# Nanobody substitutions against probable prefoldin subunit 1

Target, probable prefoldin subunit 1 from Schizosaccharomyces: MQNLASQIQEKAVDSQQQLRTIMVQIAAKERALKISELAKKELEDVGEDKAVYTSLGKMFMKSDLASVRTHLDAEMASLREDIEALQKKQTYHETTASNAEQHLQKIKESIS

Starting nanobody, numbered sequentially: EVQLVESGGGLVQAGGSLRLSCVASGIPVSEMIAAWYRQPPGNERDWVATILEDLVLYADSVKGRFTVSRDNAKNTLYLQMNSLEPEDTATYYCWDLLRNIWGQGTLVTVSS

The two are predicted to dock like this:
């Protein structure tokens, strides 16, 4: 095996490994995003009920709920940014792995 | 943004020499796994040579006649073509393997 060809093969393998890691990271962040979305929906429902339940502490409870909603919105925005960045890395590694494999085939066809 | 621009093509007599240039922008040429490909008129692109760091591999059809080199200060990849044959007539492209970036090509015509 040519030394240059084996280094290209290593790049293909490395990119394939990166893809596996990135796919796991995306799935985890998508799950966290889904949980945050559901939590936000539950707080909207509970917020109206909480205002009824805690009329004596109503302002304090609404302030707490508003703070939690703000944190959830920020967390969801951060998760969406992370997923977008990971998807760009995913595309890069898919391209690199595919190019490396195709190029190795072309080399094998063109050398004795 | 990565761009590759080939130049140096033209008309040359059989047995002659030409030096092609590929100027890279947006990435140091030293960080590329770079290749030269050529597309003869009416045919598919064929692999010519690949360079990775100090390692170079050539297709059997050009071995001994073509030399790939880099000039990191000018961020340029070169293809020195000697003992040209009419069968070397093609549009020559440089390629960044990791990013799948191609130049627009430079035409080499070798007359008998």
């Amino acid at each position: 095996m040519q030394n240059l060809a084996s280094q290209i093969q290593e790049k293909a393998v490395d990119s394939q490994q990166q893809l596996r890691t990135i796919m796991v990271q995306i799935a985890a962040k998508e799950r966290a995003l889904k949980i945050s979305e559901l939590a936000k929906k539950e707080l909207e429902d509970v917020g109206e009920d909480k205002a009824v339940y805690t009329s004596l502490g109503k302002m304090f409870m609404k302030s707490d709920l508003a703070s939690v909603r703000t944190h959830l919105d920020a967390e969801m925005a951060s998760l969406r940014e992370d997923i977008e960045a990971l998807q760009k890395k995913q595309t890069y590694h898919e391209t690199t792995a595919s190019n490396a494999e195709q190029h190795l085939q072309k080399i094998k066809e063109s050398i004795s | 943004e990565v761009q590759l621009v080939e130049s140096g093509g033209g008309l040359v007599q059989a047995g002659g020499s030409l030096r092609l240039s590929c100027v890279a922008s947006g990435i140091p040429v030293s960080e590329m796994i770079a290749a030269w490909y050529r597309q003869p008129p009416g045919n598919e692109r064929d692999w010519v040579a690949t360079i990775l760091e100090d390692l170079v591999l050539y297709a059997d059809s050009v071995k001994g006649r073509f030399t790939v080199s880099r000039d990191n200060a000018k961020n340029t990849l070169y293809l020195q073509m000697n003992s040209l044959e009419p069968e070397d007539t093609a549009t020559y492209y440089c390629w960044d393997l990791l990013r799948n970036i191609w130049g627009q090509g430079t035409l080499v015509t070798v007359s008998s």

All structures and outcomes were computed, and none was measured experimentally.

## Hydrophobic and polar contacts of the CDRs

The first mutant changed binder Leu57 to Ala in CDR2, where leucine lay against target Ile107 and Ile111. The substitution was predicted to be tolerated, with no clear gain, so the starting sequence remained the working design. Ala57 touched target Leu4 instead, and binder Leu55 reached target Gln7, which may have offset the lost packing.

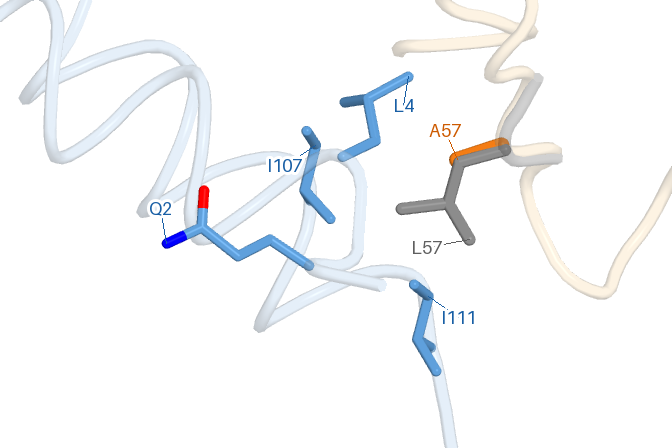
Leu57 to Ala near target Leu4, Ile107 and Ile111, with the old side chain gray, the new one orange and target residues blue. The close-ups each come from a single predicted structure, whose polar contacts are dashed; a bond that most other predictions lack is treated as absent in the text.

In CDR3, binder Asn100, which rested on target Asn99, was changed to Tyr. This was predicted to be severely damaging. No reliable complex emerged, possibly because the ring was too bulky to lie against the helix.

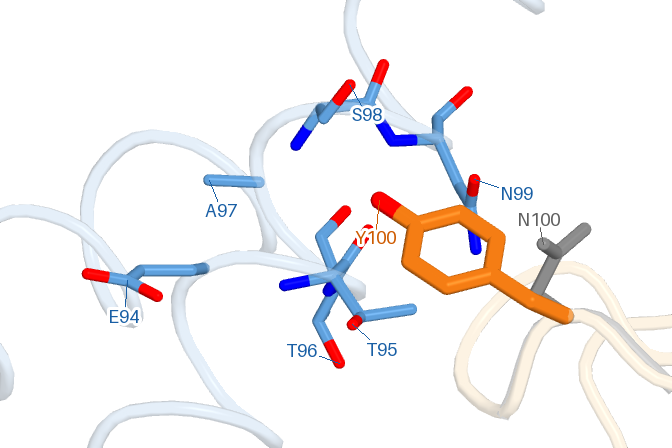
Asn100 to Tyr, overlaid on the earlier pose, near target Thr95, Thr96 and Asn99.

Binder Leu57 to Tyr was combined with Leu97 to Gln. Leu57 touched target Ile107 and Ile111, while Leu97 in CDR3 contacted target Ile8, Asn99, Ala100 and His103, with a backbone hydrogen bond to Asn99. The pair was predicted to be highly damaging. The binding mode became uncertain, and this mutant alone could not separate added bulk from added polarity.

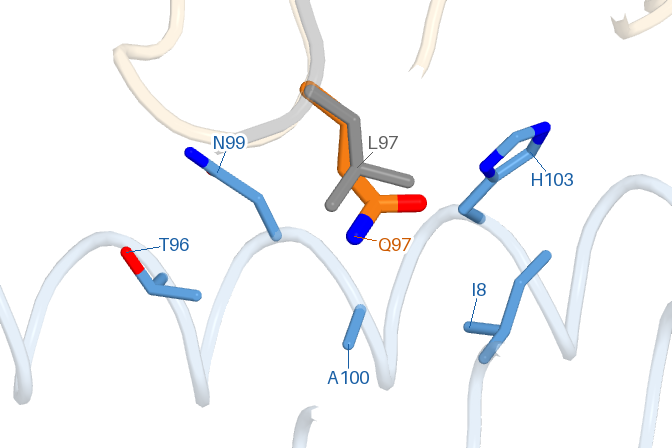
Leu97 to Gln among target Ile8, Asn99, Ala100 and His103.

Another mutant paired binder Leu52 to Tyr with Leu98 to Phe. Leu52 in CDR2 met target Leu4 and Gln7, and the Leu98 backbone in CDR3 hydrogen-bonded to target Thr96. Severe damage was predicted. The nanobody could not be placed reliably, and either ring might have crowded its site.

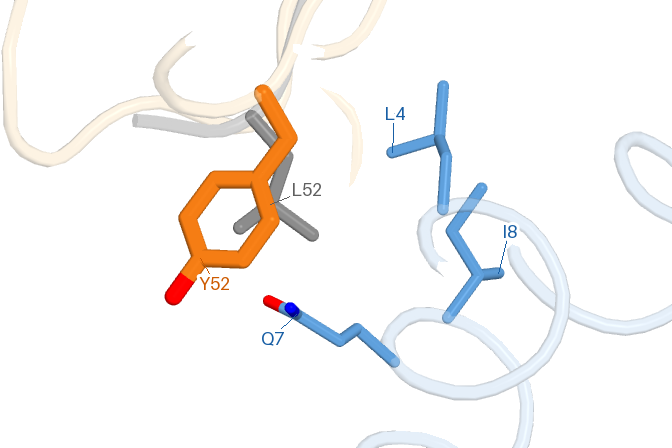
Leu52 to Tyr beside target Leu4, Gln7 and Ile8.

Binder Thr50 to Ser and Trp95 to Ala shortened side chains that both touched target His103. Thr50 in CDR2 also hydrogen-bonded to it and met target Leu4, while Trp95 in CDR3 also covered target Asn99. Together they were predicted to be strongly damaging. No dependable pose remained, plausibly because packing around His103 had been stripped away, though neither substitution was isolated.

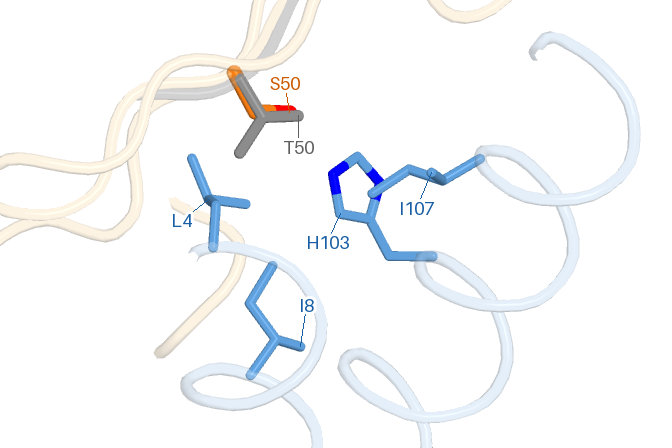
Thr50 to Ser, overlaid on the earlier pose, near target Leu4 and His103.

Binder Ile33 to Leu was tested with Leu57 to Val. Ile33 in CDR1 lay against target Ile8 and Lys11, and Leu57 against target Ile107 and Ile111. The combination was predicted to be damaging. Leu33 kept only Ile8, and Val57 shifted to target Met1 and Leu4. New contacts from binder Trp47 to target Lys106 and binder Asn100 to target Thr95 evidently did not compensate. Since Ala57 had been tolerated, the altered branching at position 33 was a possible but unproven cause.

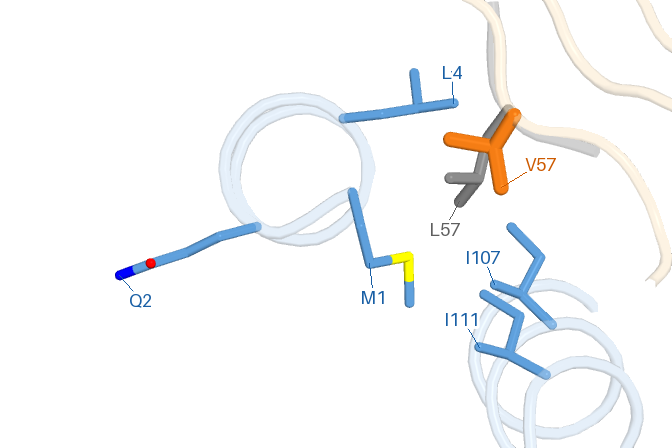
Leu57 to Val among target Met1, Leu4, Ile107 and Ile111.

## Residues facing target Ile8, Thr96 and Asn99

Binder Leu98 to Asp and Asn100 to Asp altered the residues that hydrogen-bonded to target Thr96 through the backbone and touched target Asn99, respectively. This mutant was predicted to be severely damaging. It gave no credible complex, perhaps because closely spaced negative charges were costly to accommodate.

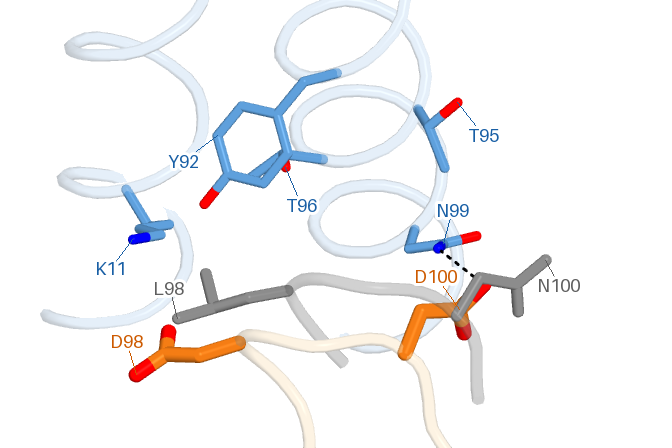
Leu98 to Asp and Asn100 to Asp facing target Tyr92, Thr96 and Asn99.

Binder Leu97 to Gln was then made alone, replacing the leucine among target Ile8, Asn99, Ala100 and His103. The prediction was that it was damaging. Gln97 kept the backbone bond to Asn99 and formed a hydrogen bond to His103, but lost Ile8. Framework residues Tyr37 and Trp47 of the binder both lost contact with His103, including the Tyr37 hydrogen bond. The new polar interaction therefore appeared to come at the expense of existing ones.

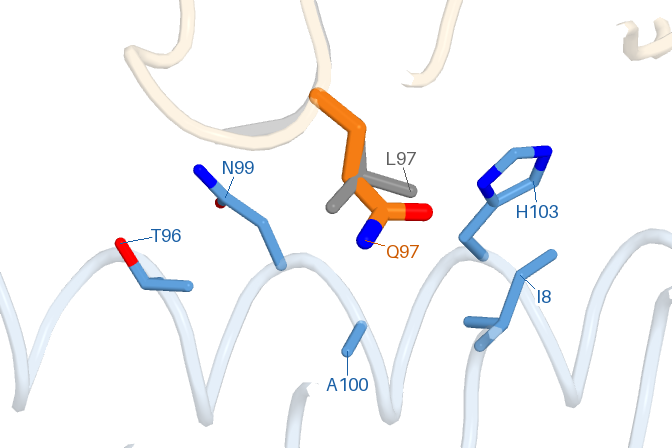
Leu97 to Gln near target Ile8, Asn99, Ala100 and His103.

Binder Ile33 to Asp accompanied Val56 to Phe. Ile33 contacted target Ile8 and Lys11, whereas Val56 in CDR2 only grazed target Leu4. The predicted effect was highly damaging. No trustworthy pose was found. Aspartate would suit hydrophobic Ile8 poorly despite the nearby lysine, but Phe56 could also have been responsible.

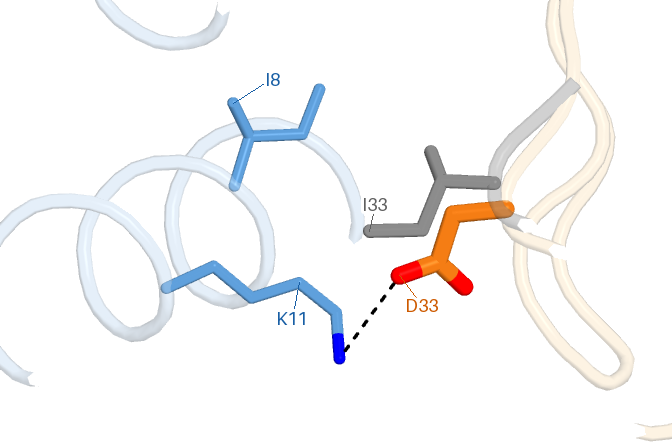
Ile33 to Asp beside target Ile8 and Lys11.

Binder Leu52 to Val shortened the side chain lying on target Leu4 and Gln7. It was predicted to be tolerated, and the working design stayed unchanged. Valine retained those contacts and added target Ile8, suggesting that a compact aliphatic group sufficed.

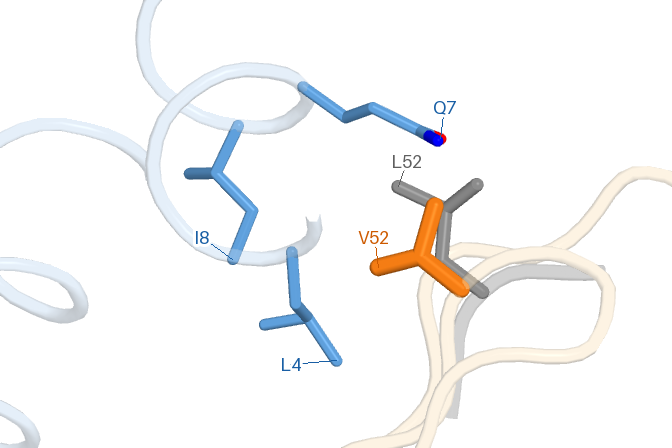
Leu52 to Val against target Leu4, Gln7 and Ile8.

Binder Leu98, whose backbone bonded to target Thr96, was changed to Trp. The substitution was predicted to be very damaging. The complex lost any well-defined arrangement, possibly because the indole was too large for the space beside target Tyr92.

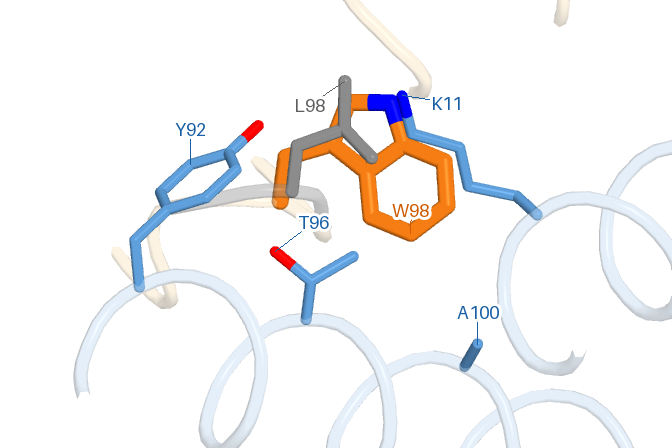
Leu98 to Trp near target Lys11, Tyr92, Thr96 and Ala100.

Binder Leu98 to Ile altered the branching of that same Thr96-bonded residue. This was predicted to be tolerated, and it was not carried forward. Ile98 kept the backbone bond and reached target Lys11 and Tyr92, but binder Ile33 lost Lys11, so the changes may have cancelled out.

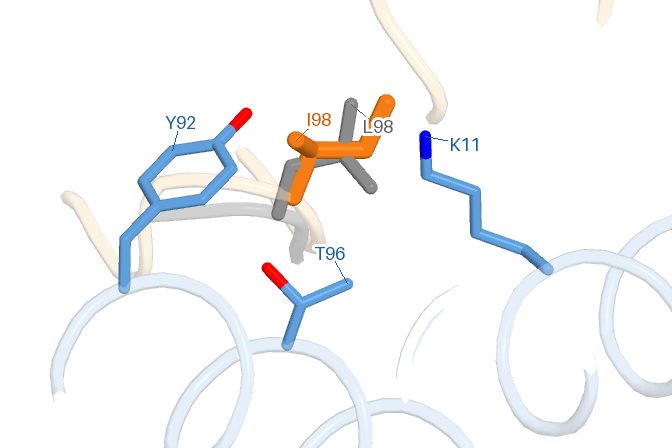
Leu98 to Ile near target Lys11, Tyr92 and Thr96.

## CDR2 and CDR3 along the target's C-terminal helix

Binder Ala59 to Arg was combined with Asn100 to Asp. Ala59 in CDR2 had only marginal contact with target Ser110, and Asn100 rested on target Asn99. The pair was predicted to be advantageous and became the working design. Arg59 lay against Ser110 and hydrogen-bonded to it, while Asp100 kept Asn99 and added target Thr95. Both suited these polar surfaces, and the gain could not be assigned to either alone.

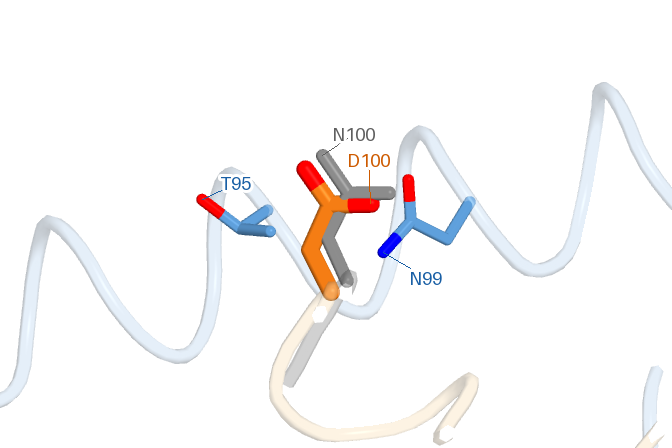
Asn100 to Asp beside target Thr95 and Asn99.

On this background, binder Leu57 touched target Met1, Ile107 and Ile111, and it was changed to Tyr. Predictions marked the substitution as severely damaging. No reliable pose survived, as in the earlier mutant containing Tyr57. A rigid ring probably fitted poorly between the target's N- and C-terminal segments.

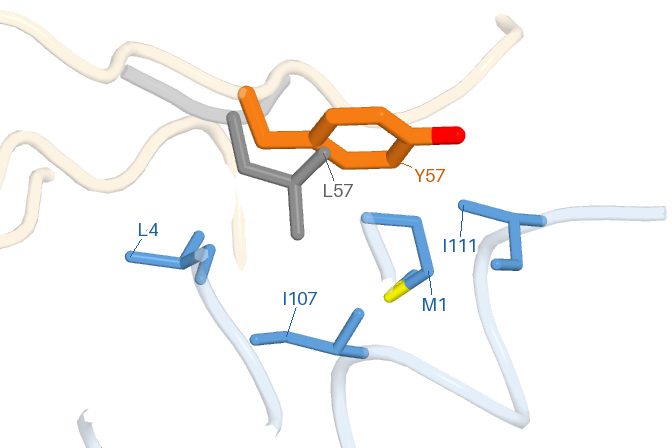
Leu57 to Tyr among target Met1, Leu4, Ile107 and Ile111.

Binder Thr50 to Arg replaced a residue that touched target Leu4 and His103 and hydrogen-bonded to the latter. It was predicted to be strongly damaging. The mutant had no convincing placement, probably because a long, charged side chain could not fit this central site.

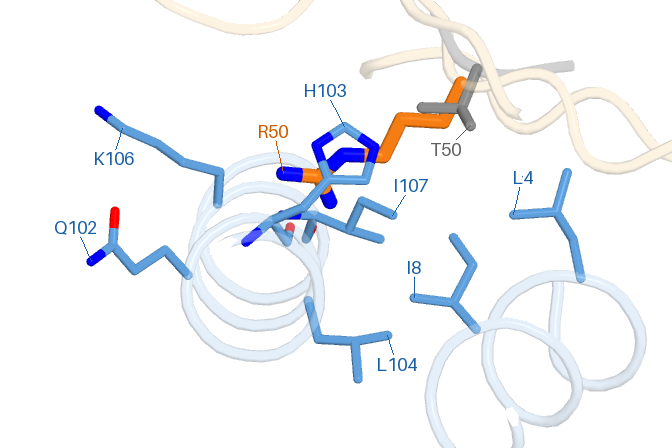
Thr50 to Arg, overlaid on the earlier pose, near target Leu4, His103 and Ile107.

Binder Val56 to Trp was paired with Trp95 to Gln. Val56 scarcely reached target Leu4, while Trp95 covered target Asn99 and His103. The predicted result was again severely damaging. No dependable complex was obtained. Loss of the broad Trp95 ring was a plausible cause, but bulk at position 56 could not be excluded.

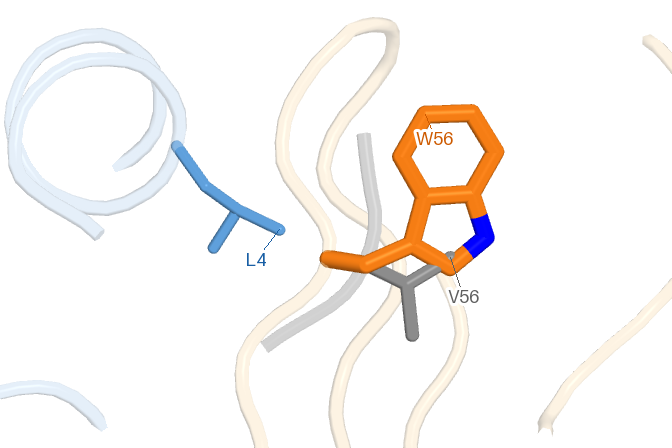
Val56 to Trp, overlaid on the earlier pose, near target Leu4.

Binder Leu57 to Met and Tyr58 to Ser changed neighbors in CDR2. Leu57 contacted target Met1, Ile107 and Ile111, and Tyr58 just brushed Ile111. This mutant was predicted to be advantageous and replaced the working design. Met57 bridged target Leu4 and Ile107, while Ser58 remained peripheral. Flexible methionine may have fitted the hydrophobic gap better, although the contacts did not clearly explain the gain and Ser58 may have contributed.

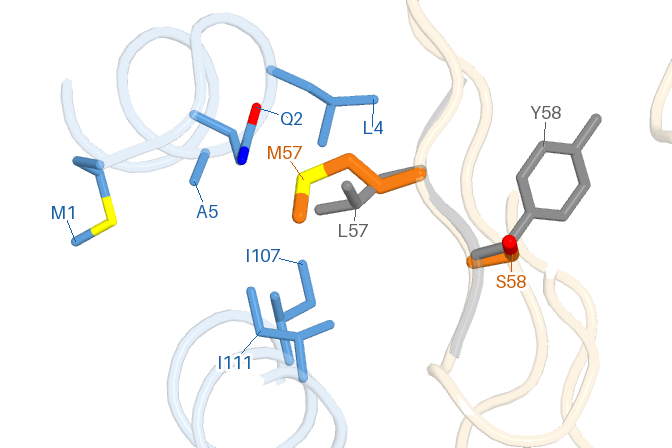
Leu57 to Met and Tyr58 to Ser near target Leu4, Ile107 and Ile111.

Binder Leu98, still bonded to target Thr96 through its backbone, was changed to His. The substitution was predicted to be advantageous and was kept. His98 packed against target Tyr92 and Thr96 and hydrogen-bonded to both. Binder Leu52, Leu97 and Arg99 gained contacts with target Ile8, Thr96 and Tyr92, respectively, while binder Thr50 lost its packing on His103 and Asp100 lost Thr95. A small polar ring apparently suited these hydroxyl-bearing residues without the bulk of tryptophan.

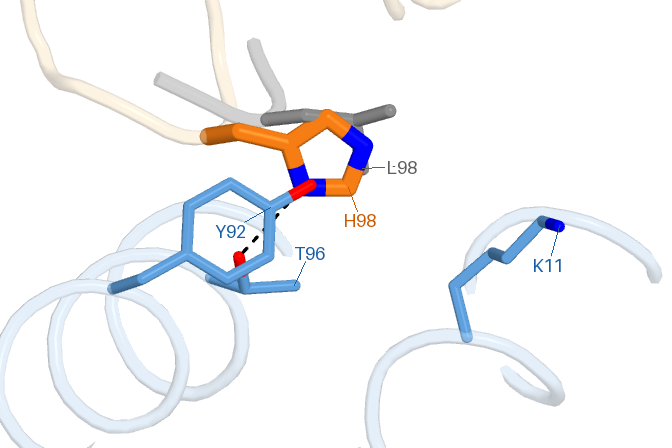
Leu98 to His near target Lys11, Tyr92 and Thr96.

## The whole interface

The best design carried Leu57 to Met, Tyr58 to Ser, Ala59 to Arg, Leu98 to His and Asn100 to Asp. It was predicted to be far better than the start, with a confidently modelled interface in which Arg59 still touched target Ser110 but no longer hydrogen-bonded to it.

Final sequence: EVQLVESGGGLVQAGGSLRLSCVASGIPVSEMIAAWYRQPPGNERDWVATILEDLVMSRDSVKGRFTVSRDNAKNTLYLQMNSLEPEDTATYYCWDLHRDIWGQGTLVTVSS

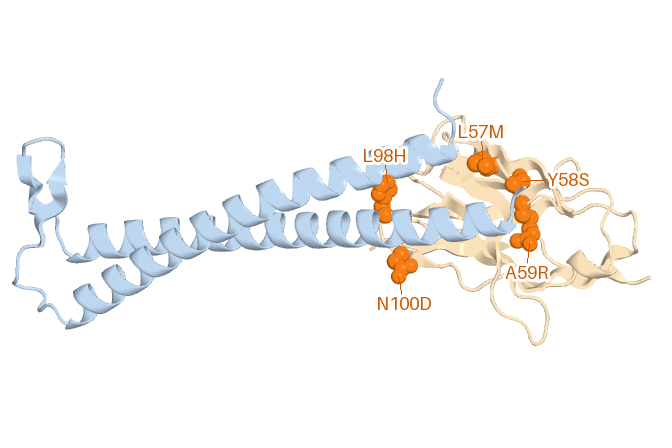
The final complex, with the target pale blue, the binder pale orange and side chains that differ from the start shown as orange spheres.

The predictions favored keeping binder Tyr37, Trp47, Thr50, Trp95 and Leu97 around target His103, where they supplied aromatic and aliphatic packing plus hydrogen bonds from Tyr37 and Thr50. They favored aliphatic side chains against the target's Leu4, Ile8 and Ile107: Ile at binder position 33, Leu or Val at 52, Leu at 55, and Met at 57, introduced with Ser58. Polar groups suited the edges, with His98 at target Tyr92 and Thr96, and jointly introduced Arg59 and Asp100 at target Ser110 and Asn99. Framework Asp60, never varied, hydrogen-bonded to target Ser110 and Ser112.

The predictions disfavored Tyr at binder positions 57 and 100, Trp at 98, Arg at 50 and Gln at 97. Replacing Ile33 or Trp95, placing aromatics at 52 or 56, and using Phe or Asp at 98 were also disfavored, though only in paired substitutions.